Designing a Nanobody Against the DUF5619 Domain-Containing Protein of Desulfobulbaceae

The surface covered by the binder centers on an exposed target loop, Asp31 to Leu35, in which two acidic residues are followed by Pro33 and the greasy Met34 and Leu35. On one side lie the helix residues Glu16, Lys19, Leu23 and Glu27; on the other are Ile36, Trp38, Ser47, Pro48, Tyr64, His68 and Ser86. The target is the DUF5619 domain-containing protein from Desulfobulbaceae, and the binder is a nanobody. Every structure here, and every gain, loss or tie, was calculated by computer; none was measured. Residues are numbered sequentially along each chain.

Target sequence: MQEIHITVDGIALDFETAKNIALAVAEKEGDEPMLISWNDRARDKHSPSCVKCELHGAPGWEVYGRNHGGRVRISVNKDDYVFIYS

Starting nanobody sequence: QVQLQESGGGLVQAGGSLRLSCAASGRSISTYVMGWFRQAPGKEREFVAAVSRRGRNTYNADSVKGRFTISRDNAKNTVSLQMNSLKPEDTAVYYCAADRYSIVDAGDYKYWGQGTQVTVSS

Folding the sequences together gives this model.
Amino acid sequence: MQEIHITVDGIALDFETAKNIALAVAEKEGDEPMLISWNDRARDKHSPSCVKCELHGAPGWEVYGRNHGGRVRISVNKDDYVFIYS
Amino acid sequence: QVQLQESGGGLVQAGGSLRLSCAASGRSISTYVMGWFRQAPGKEREFVAAVSRRGRNTYNADSVKGRFTISRDNAKNTVSLQMNSLKPEDTAVYYCAADRYSIVDAGDYKYWGQGTQVTVSS
């Protein structure tokens, strides 16, 4: 799974803005990407919501993304937001 | 602004097949990821399948891989779910859903249909 790190500075960042930035990058890296999993660290929320918080020492949303067709992992502001796209 | 309506549910014997359809109105679905979810009584709504905006990529839940096929026809503004080799555990209300990005988590989908009942008898 390819990893991409994005730093956004000079604006107040929220989940929707981070998601839109990550999508633009994902569309450059693949054809018709679909969001498989994500994490919002500040709000302690993730998708899929039904996966466990941790599996073998890794976050459940990350393991899920890797095992279900994740091709690119996009980290925004040192994992403040993470998006895994197909 | 997108209205979704499912059809094609019904009663079918185990091993049988059924095709669900979801008609969209209000707006074109060409900019949406389309998905199917299902909910059995007393259980949480679970992901079944999703298809990318132009149909180039599809994803199925592990429980339905090889048996269910999602497809879309953007010209007709519809999405379909072909269900083969049906099992009693596939019995549920099936929902069509739309979102611009997401595949799996029901909480991420913005627009939902009313649902259609599928019952698989043994």
């Amino acid at each position: 799974m390819q990893e991409i790190h994005i730093t956004v500075d000079g604006i107040a960042l929220d989940f929707e803005t981070a998601k839109n930035i990550a999508l633009a990058v994902a569309e450059k890296e693949g054809d018709e990407p679909m969001l498989i999993s994500w994490n919002d660290r500040a709000r302690d929320k993730h998708s899929p919501s039904c996966v466990k918080c941790e599996l073998h020492g890794a976050p459940g949303w990350e393991v899920y993304g890797r095992n279900h067709g994740g091709r690119v992992r996009i980290s925004v502001n040192k994992d403040d937001y993470v998006f895994i796209y197909s | 602004q997108v209205q979704l309506q499912e059809s094609g549910g019904g009663l079918v014997q185990a091993g049988g097949s059924l095709r669900l359809s979801c008609a969209a109105s209000g707006r074109s679905i060409s900019t949406y990821v389309m998905g199917w979810f299902r909910q059995a009584p007393g259980k949480e709504r679970e992901f079944v399948a999703a298809v990318s905006r132009r149909g180039r990529n599809t994803y199925n839940a592990d429980s339905v891989k090889g048996r269910f096929t999602i497809s879309r026809d953007n010209a007709k503004n519809t999405v379909s779910l072909q269900m083969n080799s049906l099992k009693p555990e596939d019995t549920a209300v099936y929902y069509c859903a739309a979102d611009r990005y997401s595949i799996v988590d029901a909480g991420d989908y913005k627009y939902w249909g009313q649902g259609t009942q599928v019952t698989v008898s043994s």

In the starting model, the binder's CDR2 arginines faced the acidic target residues, with Arg53 pairing with Glu27 and Arg56 with Asp31. Its CDR3 lay over the greasier ground, where Tyr101, Ile103 and Val104 met target residues from Lys19 to Tyr64. Each mutant below was built on the working design and compared with it.

1. The first mutation was Tyr59Leu, in CDR2. Should the binder carry Tyr59Leu, its affinity for the target was predicted to rise, and the mutant became the working design. Tyr59 had touched the target's Met34 and Ser86 and hydrogen-bonded to Ser86. Leu59 gave up that bond and rested against His68 instead. Backbone hydrogen bonds from the binder's Tyr101 and Ile103 to the target's Leu35 also disappeared, as did one from Asp108 to Trp38. The contacts therefore do not explain the gain.

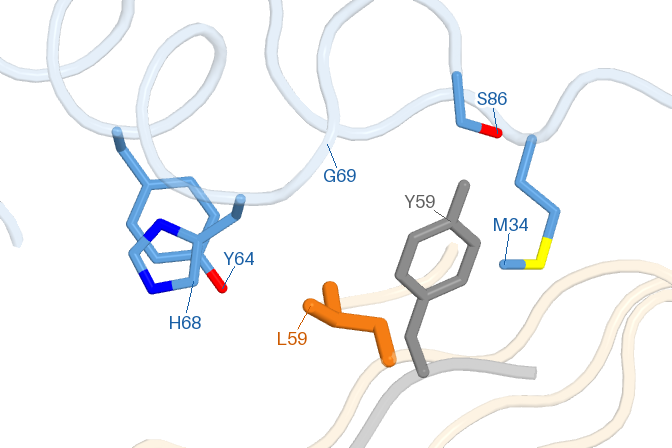
Tyr59Leu, with the old side chain in gray, the new one in orange and target residues Met34, Tyr64, His68, Gly69 and Ser86 in blue. Dashes in these pictures mark polar contacts in a single prediction; some don't hold up in repeat predictions, and the text doesn't count them.

2. The next mutation, Tyr101Ser, fell in CDR3. With Tyr101Ser in place, the target was predicted to be engaged about as well as by the working design, which was kept unchanged. Tyr101 had lain against the target's Lys19 and Leu23. Ser101 lost both contacts, but its backbone hydrogen-bonded with that of Leu35. Elsewhere, the binder's Arg56 gained a salt bridge with Glu32, and Asp108 a hydrogen bond to Ser47. These gains may have offset the lost aromatic surface.

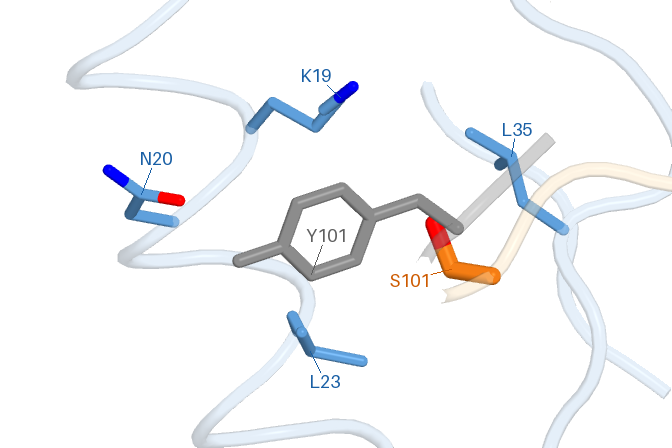
Tyr101Ser, shown with target residues Lys19, Asn20, Leu23 and Leu35.

3. Arg54Lys exchanged one positively charged CDR2 residue for another. Following Arg54Lys, the binder–target complex showed essentially unchanged predicted binding, and the working design stood. Arg54 had formed salt bridges with the target's Asp31 and Glu32, touched Glu32, and hydrogen-bonded to it through its own backbone. Lys54 kept the contact and the backbone bond but not the salt bridges, while the binder's Arg56 picked up one with Glu32. The tie may reflect what was kept at Glu32.

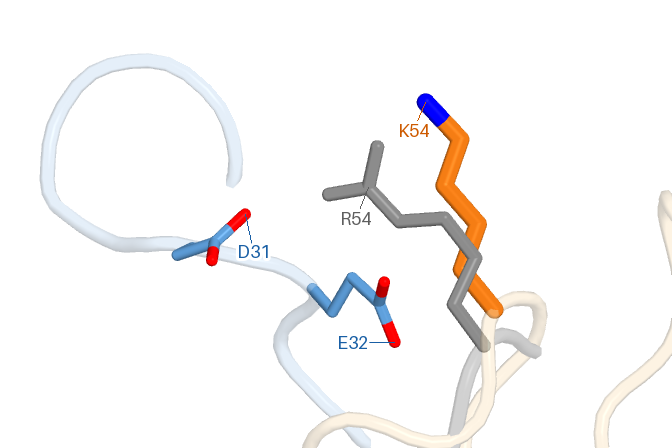
Arg54Lys, shown with target residues Asp31 and Glu32.

4. Ile103Ala shortened a greasy CDR3 side chain. For the Ile103Ala variant, the predicted strength of binding grew, and Ala103 was carried forward beside Leu59. Ile103 had covered the target's Met34, Leu35 and Ile36, whereas Ala103 touched only Met34. In exchange, the backbones of Ala103 and Tyr101 both hydrogen-bonded with that of Leu35, and Asp108 bonded to Trp38. A smaller side chain may have made this backbone pairing easier, though Ile103 had also paired there in the starting model.

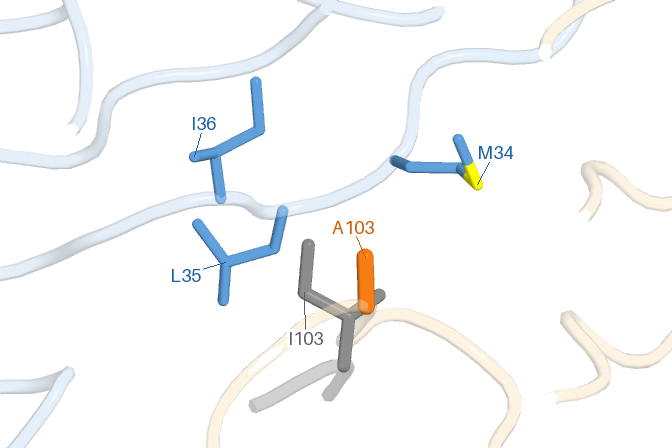
Ile103Ala, shown with target residues Met34, Leu35 and Ile36.

5. Val33Ile added one carbon to a greasy CDR1 residue. Should the binder carry Val33Ile, its affinity for the target was predicted to hold roughly steady, so the working design kept Val33. Both side chains rested against the target's Met34. Around them, the binder's Asn57 and Leu59 moved onto Met34 as well, and Asn57 bonded to Ser86, while contacts with Asp31 and His68 were lost. Because valine and isoleucine are so alike in character, a small effect is unsurprising.

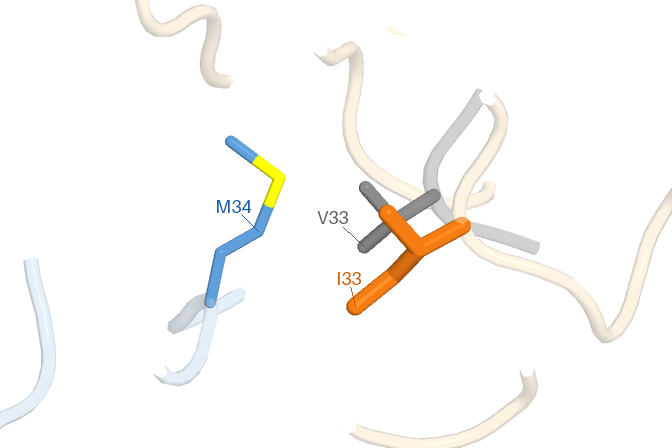
Val33Ile, shown with target residue Met34.

6. Tyr101Ser was then tried again, now beside Ala103. With Tyr101Ser in place, the target was predicted to be engaged better than by the working design, and Ser101 was adopted. Tyr101 had touched the target's Lys19 and Leu23 and paired by backbone with Leu35. Ser101 let go of Lys19 but kept the other two interactions. The binder's Arg56 and Asn57 each lost a contact with Asp31. Nothing in this list accounts for the gain; what had changed since the earlier tie was the neighbor at position 103.

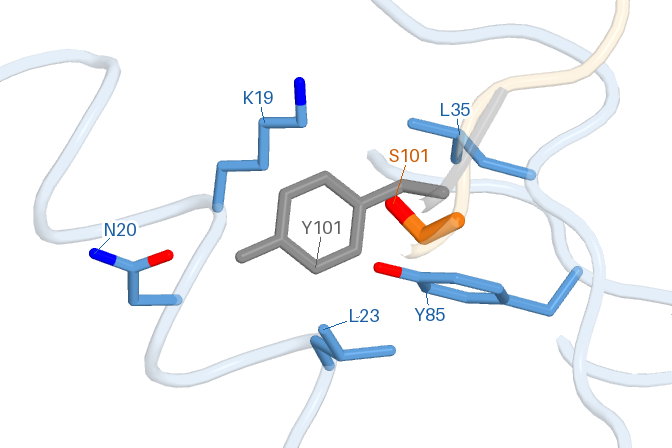
Tyr101Ser in the Ala103 background, shown with target residues Lys19, Asn20, Leu23, Leu35 and Tyr85.

7. Val104Ile enlarged another greasy CDR3 residue. Following Val104Ile, the binder–target complex showed impaired predicted binding, and the working design retained Val104. Val104 had sat against the target's Pro48 and Tyr64. Ile104 kept Tyr64 but exchanged Pro48 for Ile36. Arg54 gained a salt bridge with Glu32, and Leu59 shifted from His68 to Met34. Losing the contact with Pro48 may have contributed to the decline.

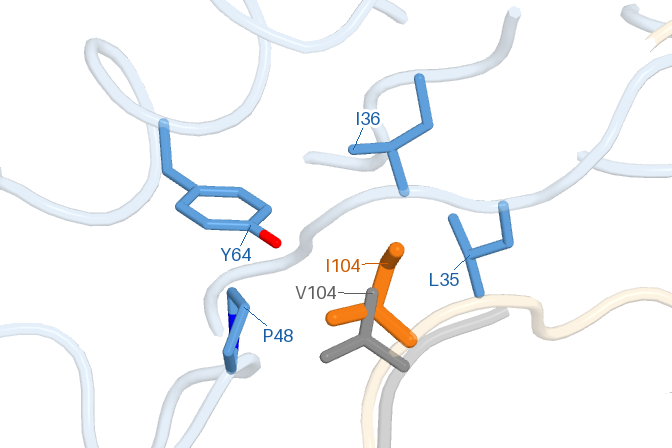
Val104Ile, shown with target residues Leu35, Ile36, Pro48 and Tyr64.

8. The following mutant, Asp99Ser + Val104Ile, paired the same enlargement with a second CDR3 change. For the Asp99Ser + Val104Ile variant, the predicted strength of binding grew, and both mutations entered the working design. Neither Asp99 nor Ser99 touched the target consistently. Ile104 this time held both Pro48 and Tyr64, as Val104 had. The binder's Asp108 lost its bond to Trp38 and came near the like-charged Glu16, while Asp105 bonded to Trp38. Since Val104Ile alone had scored worse, the gain depended on Asp99Ser, either by itself or in combination. Removing a negative charge may suit this acidic surface, but no direct contact shows it.

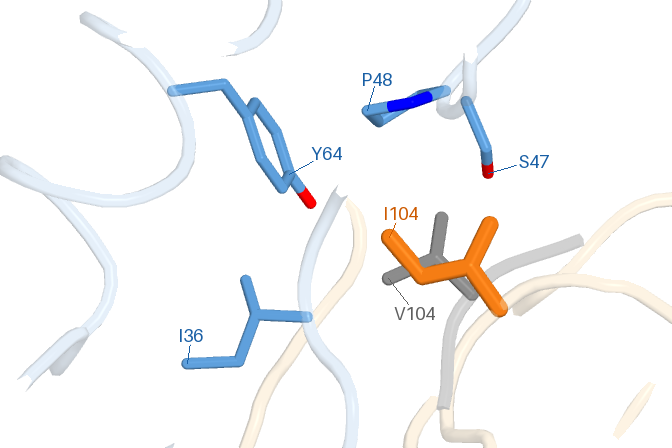
The Val104Ile part of Asp99Ser + Val104Ile, shown with target residues Ile36, Ser47, Pro48 and Tyr64.

9. Ser101Tyr + Ala103Ile restored two of the original CDR3 side chains together. Should the binder carry Ser101Tyr + Ala103Ile, its affinity for the target was predicted to fall sharply, so Ser101 and Ala103 stayed. Tyr101 regained the target's Lys19 alongside Leu23, and Ile103 again covered Met34, Leu35 and Ile36. Yet both backbone pairings with Leu35 vanished, along with the salt bridges from Arg53 to Glu27 and from Arg56 to Glu32. The added bulk may have cost more in these polar links than it returned in greasy contact; the two mutations cannot be judged separately.

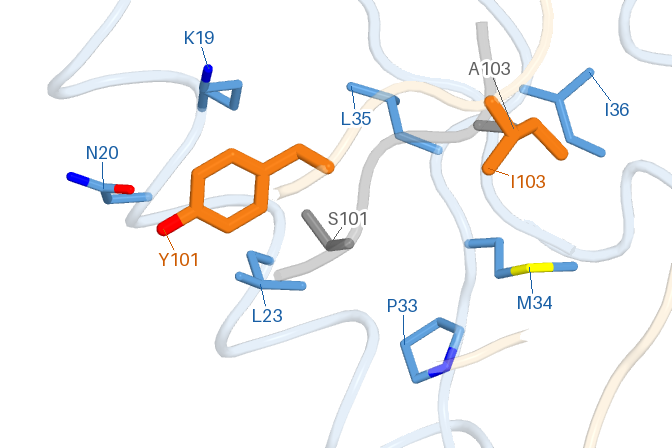
Ser101Tyr + Ala103Ile, shown with target residues Lys19, Asn20, Leu23, Pro33, Met34, Leu35 and Ile36.

10. Arg100Glu reversed the charge of a CDR3 residue. With Arg100Glu in place, the target was predicted to be engaged worse than by the working design, which kept Arg100. The arginine had lain along the target's Leu23, whereas Glu100 made no consistent contact. The binder's Arg53 also moved off Glu32. Loss of the cover over Leu23 is a likely contributor.

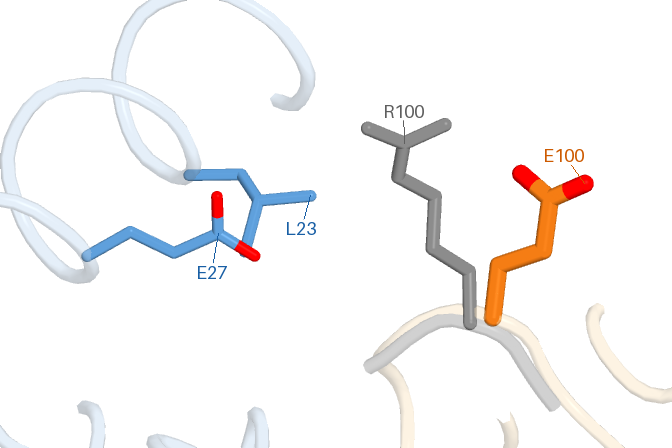
Arg100Glu, shown with target residues Leu23 and Glu27.

11. Asn57Ser trimmed a polar CDR2 residue. Following Asn57Ser, the binder–target complex showed little or no change in predicted binding, and Asn57 remained. Asn57 had rested against the target's Ser86; Ser57 made only faint contact with Ser86 and Met34. The binder's Leu59 meanwhile reached Ile36. The asparagine had made so modest a contact that its loss may simply have mattered little.

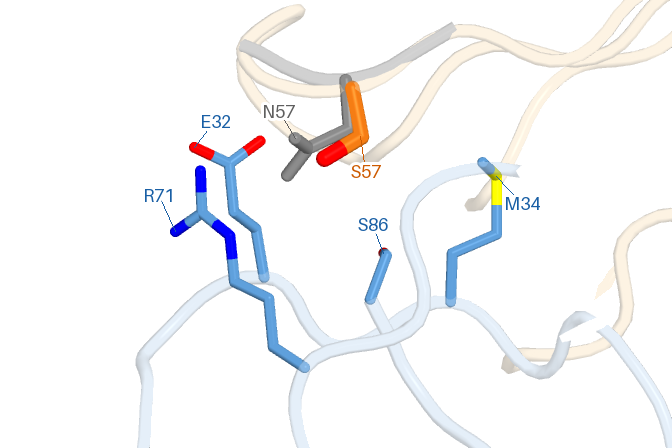
Asn57Ser, shown with target residues Glu32, Met34, Arg71 and Ser86.

12. Arg54Tyr replaced a charged CDR2 side chain with an aromatic one. For the Arg54Tyr variant, the predicted strength of binding persisted at about the same level, and the working design kept Arg54. The salt bridge with the target's Asp31 was lost. Tyr54 still touched Asp31 and Glu32, however, and its backbone still hydrogen-bonded to Glu32. As with lysine here, those retained interactions may be why the change cost so little.

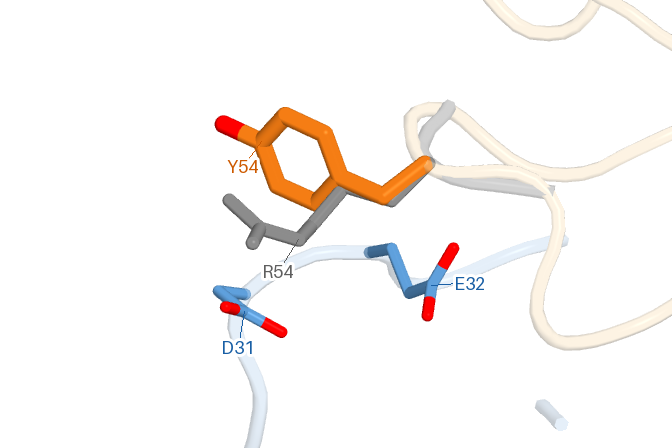
Arg54Tyr, shown with target residues Asp31 and Glu32.

13. Arg53Trp + Ile104Thr altered CDR2 and CDR3 at once. Should the binder carry Arg53Trp + Ile104Thr, its affinity for the target was predicted to fall, and neither mutation was kept. Trp53 still touched the target's Glu27 and Glu32 but, being uncharged, lost the salt bridge with Glu27. Thr104 bonded to the backbone of Ile36 and kept Tyr64, but left Pro48. Arg56 also lost its salt bridge with Glu32. This mutant alone cannot divide the loss between the two positions.

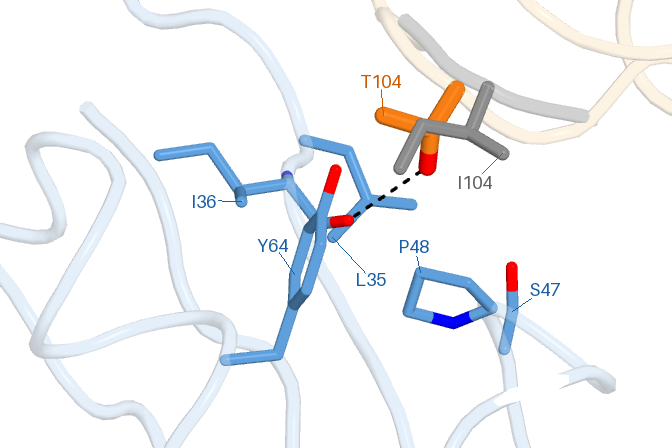
The Ile104Thr part of Arg53Trp + Ile104Thr, shown with target residues Leu35, Ile36, Ser47, Pro48 and Tyr64.

14. Ile104Thr was next tested by itself. With Ile104Thr in place, the target was predicted to be engaged worse than by the working design, so Ile104 stayed. Thr104 gained hydrogen bonds to the target's Ser47 and to the backbone of Ile36, and kept Pro48, but lost Tyr64. A smaller, more polar side chain probably covers this greasy patch less well. The threonine was thus enough to cause a decline, leaving the separate effect of Arg53Trp unknown.

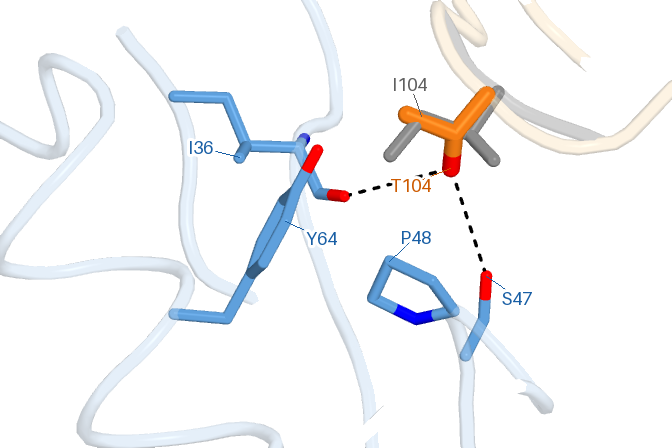
Ile104Thr alone, shown with target residues Ile36, Ser47, Pro48 and Tyr64.

15. Val33Ile returned in CDR1, now on the more heavily altered background. Following Val33Ile, the binder–target complex showed severely impaired predicted binding, and Val33 was retained. Both side chains again met the target's Met34. Around Glu32, though, Arg53 lost its contact, Gly55 its backbone hydrogen bond and Arg56 its salt bridge. Those losses may explain much of the drop, but not why the same mutation had earlier been neutral.

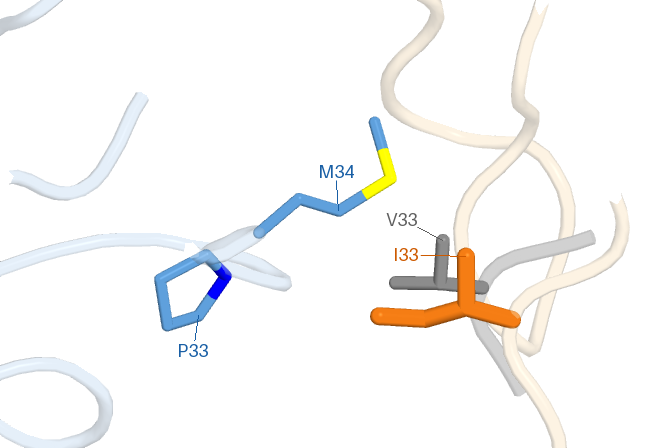
Val33Ile in the later background, shown with target residues Pro33 and Met34.

16. Arg100Gln replaced the CDR3 arginine with an uncharged polar residue. For the Arg100Gln variant, the predicted strength of binding shrank greatly, and the working design again kept Arg100. Gln100, like Glu100 before it, lost the contact with the target's Leu23 and found no consistent replacement. That shared loss may underlie both declines. Repulsion of a negative charge cannot be the whole story, since neutral glutamine fared badly too.

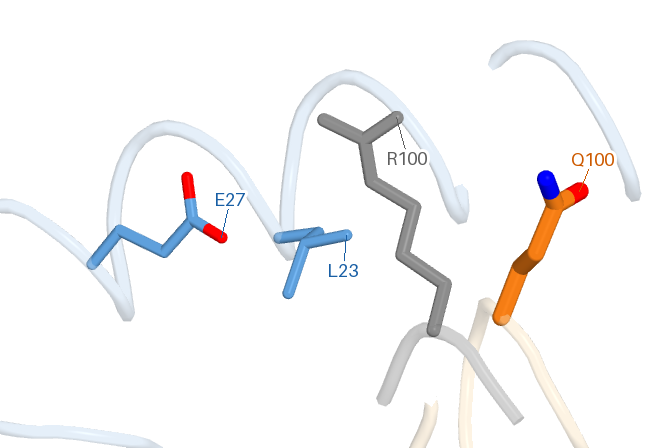
Arg100Gln, shown with target residues Leu23 and Glu27.

The best design overall was therefore the mutant from paragraph 8, which carried Tyr59Leu, Asp99Ser, Tyr101Ser, Ile103Ala and Val104Ile. It was predicted to bind far better than the starting nanobody, and its interface was modelled with confidence.

Final nanobody sequence: QVQLQESGGGLVQAGGSLRLSCAASGRSISTYVMGWFRQAPGKEREFVAAVSRRGRNTLNADSVKGRFTISRDNAKNTVSLQMNSLKPEDTAVYYCAASRSSAIDAGDYKYWGQGTQVTVSS

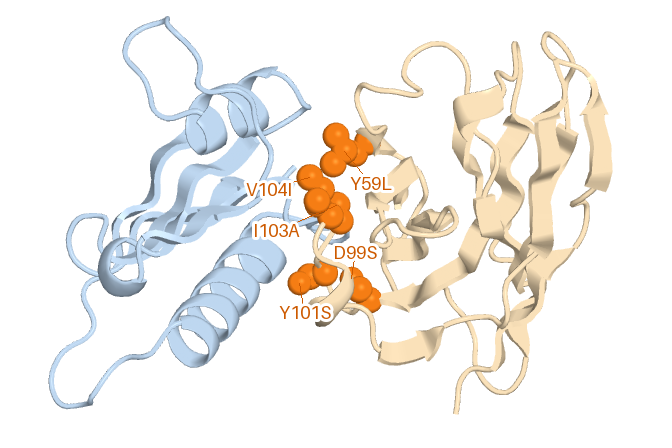
The whole final complex, with the target in pale blue, the binder in pale orange and the side chains that differ from the start as orange spheres.

What does this target want from a binder? For its acidic edge, the predictions favor positive charge in CDR2. In the final model, Arg53 paired with Glu27, and Arg56 with Asp31 and Glu32. Arg56 was never mutated, however, and Arg53 only alongside Ile104Thr, so their importance is inferred from contacts. Position 54 was forgiving: lysine and tyrosine did about as well as arginine, each keeping the backbone bond to Glu32. Position 57 also tolerated a smaller polar residue.

Over the greasy center, the predictions favor compact side chains. Val33 is the safer choice against Met34, since isoleucine ranged from neutral to very harmful. Leucine was preferred to tyrosine at position 59. Ser101 and Ala103 suited the stretch beside Leu35, where their backbones could pair with the target; restoring both larger residues was costly, though serine at 101 helped only once Ala103 was present.

Two CDR3 positions need more substantial side chains. Arg100 should stay long enough to cover Leu23, as both glutamate and glutamine lost that contact and ranked lower. Position 104 calls for a greasy residue that touches both Pro48 and Tyr64. Isoleucine did so beside Ser99 but not beside Asp99, and threonine held only one of the two each time.

The things to avoid, then, are extra bulk near Met34 and Leu35, polar replacements at position 104, and the loss of Arg100. A mutation's value also depended on its neighbors, so a neutral or poor result in one background merits another test in the next.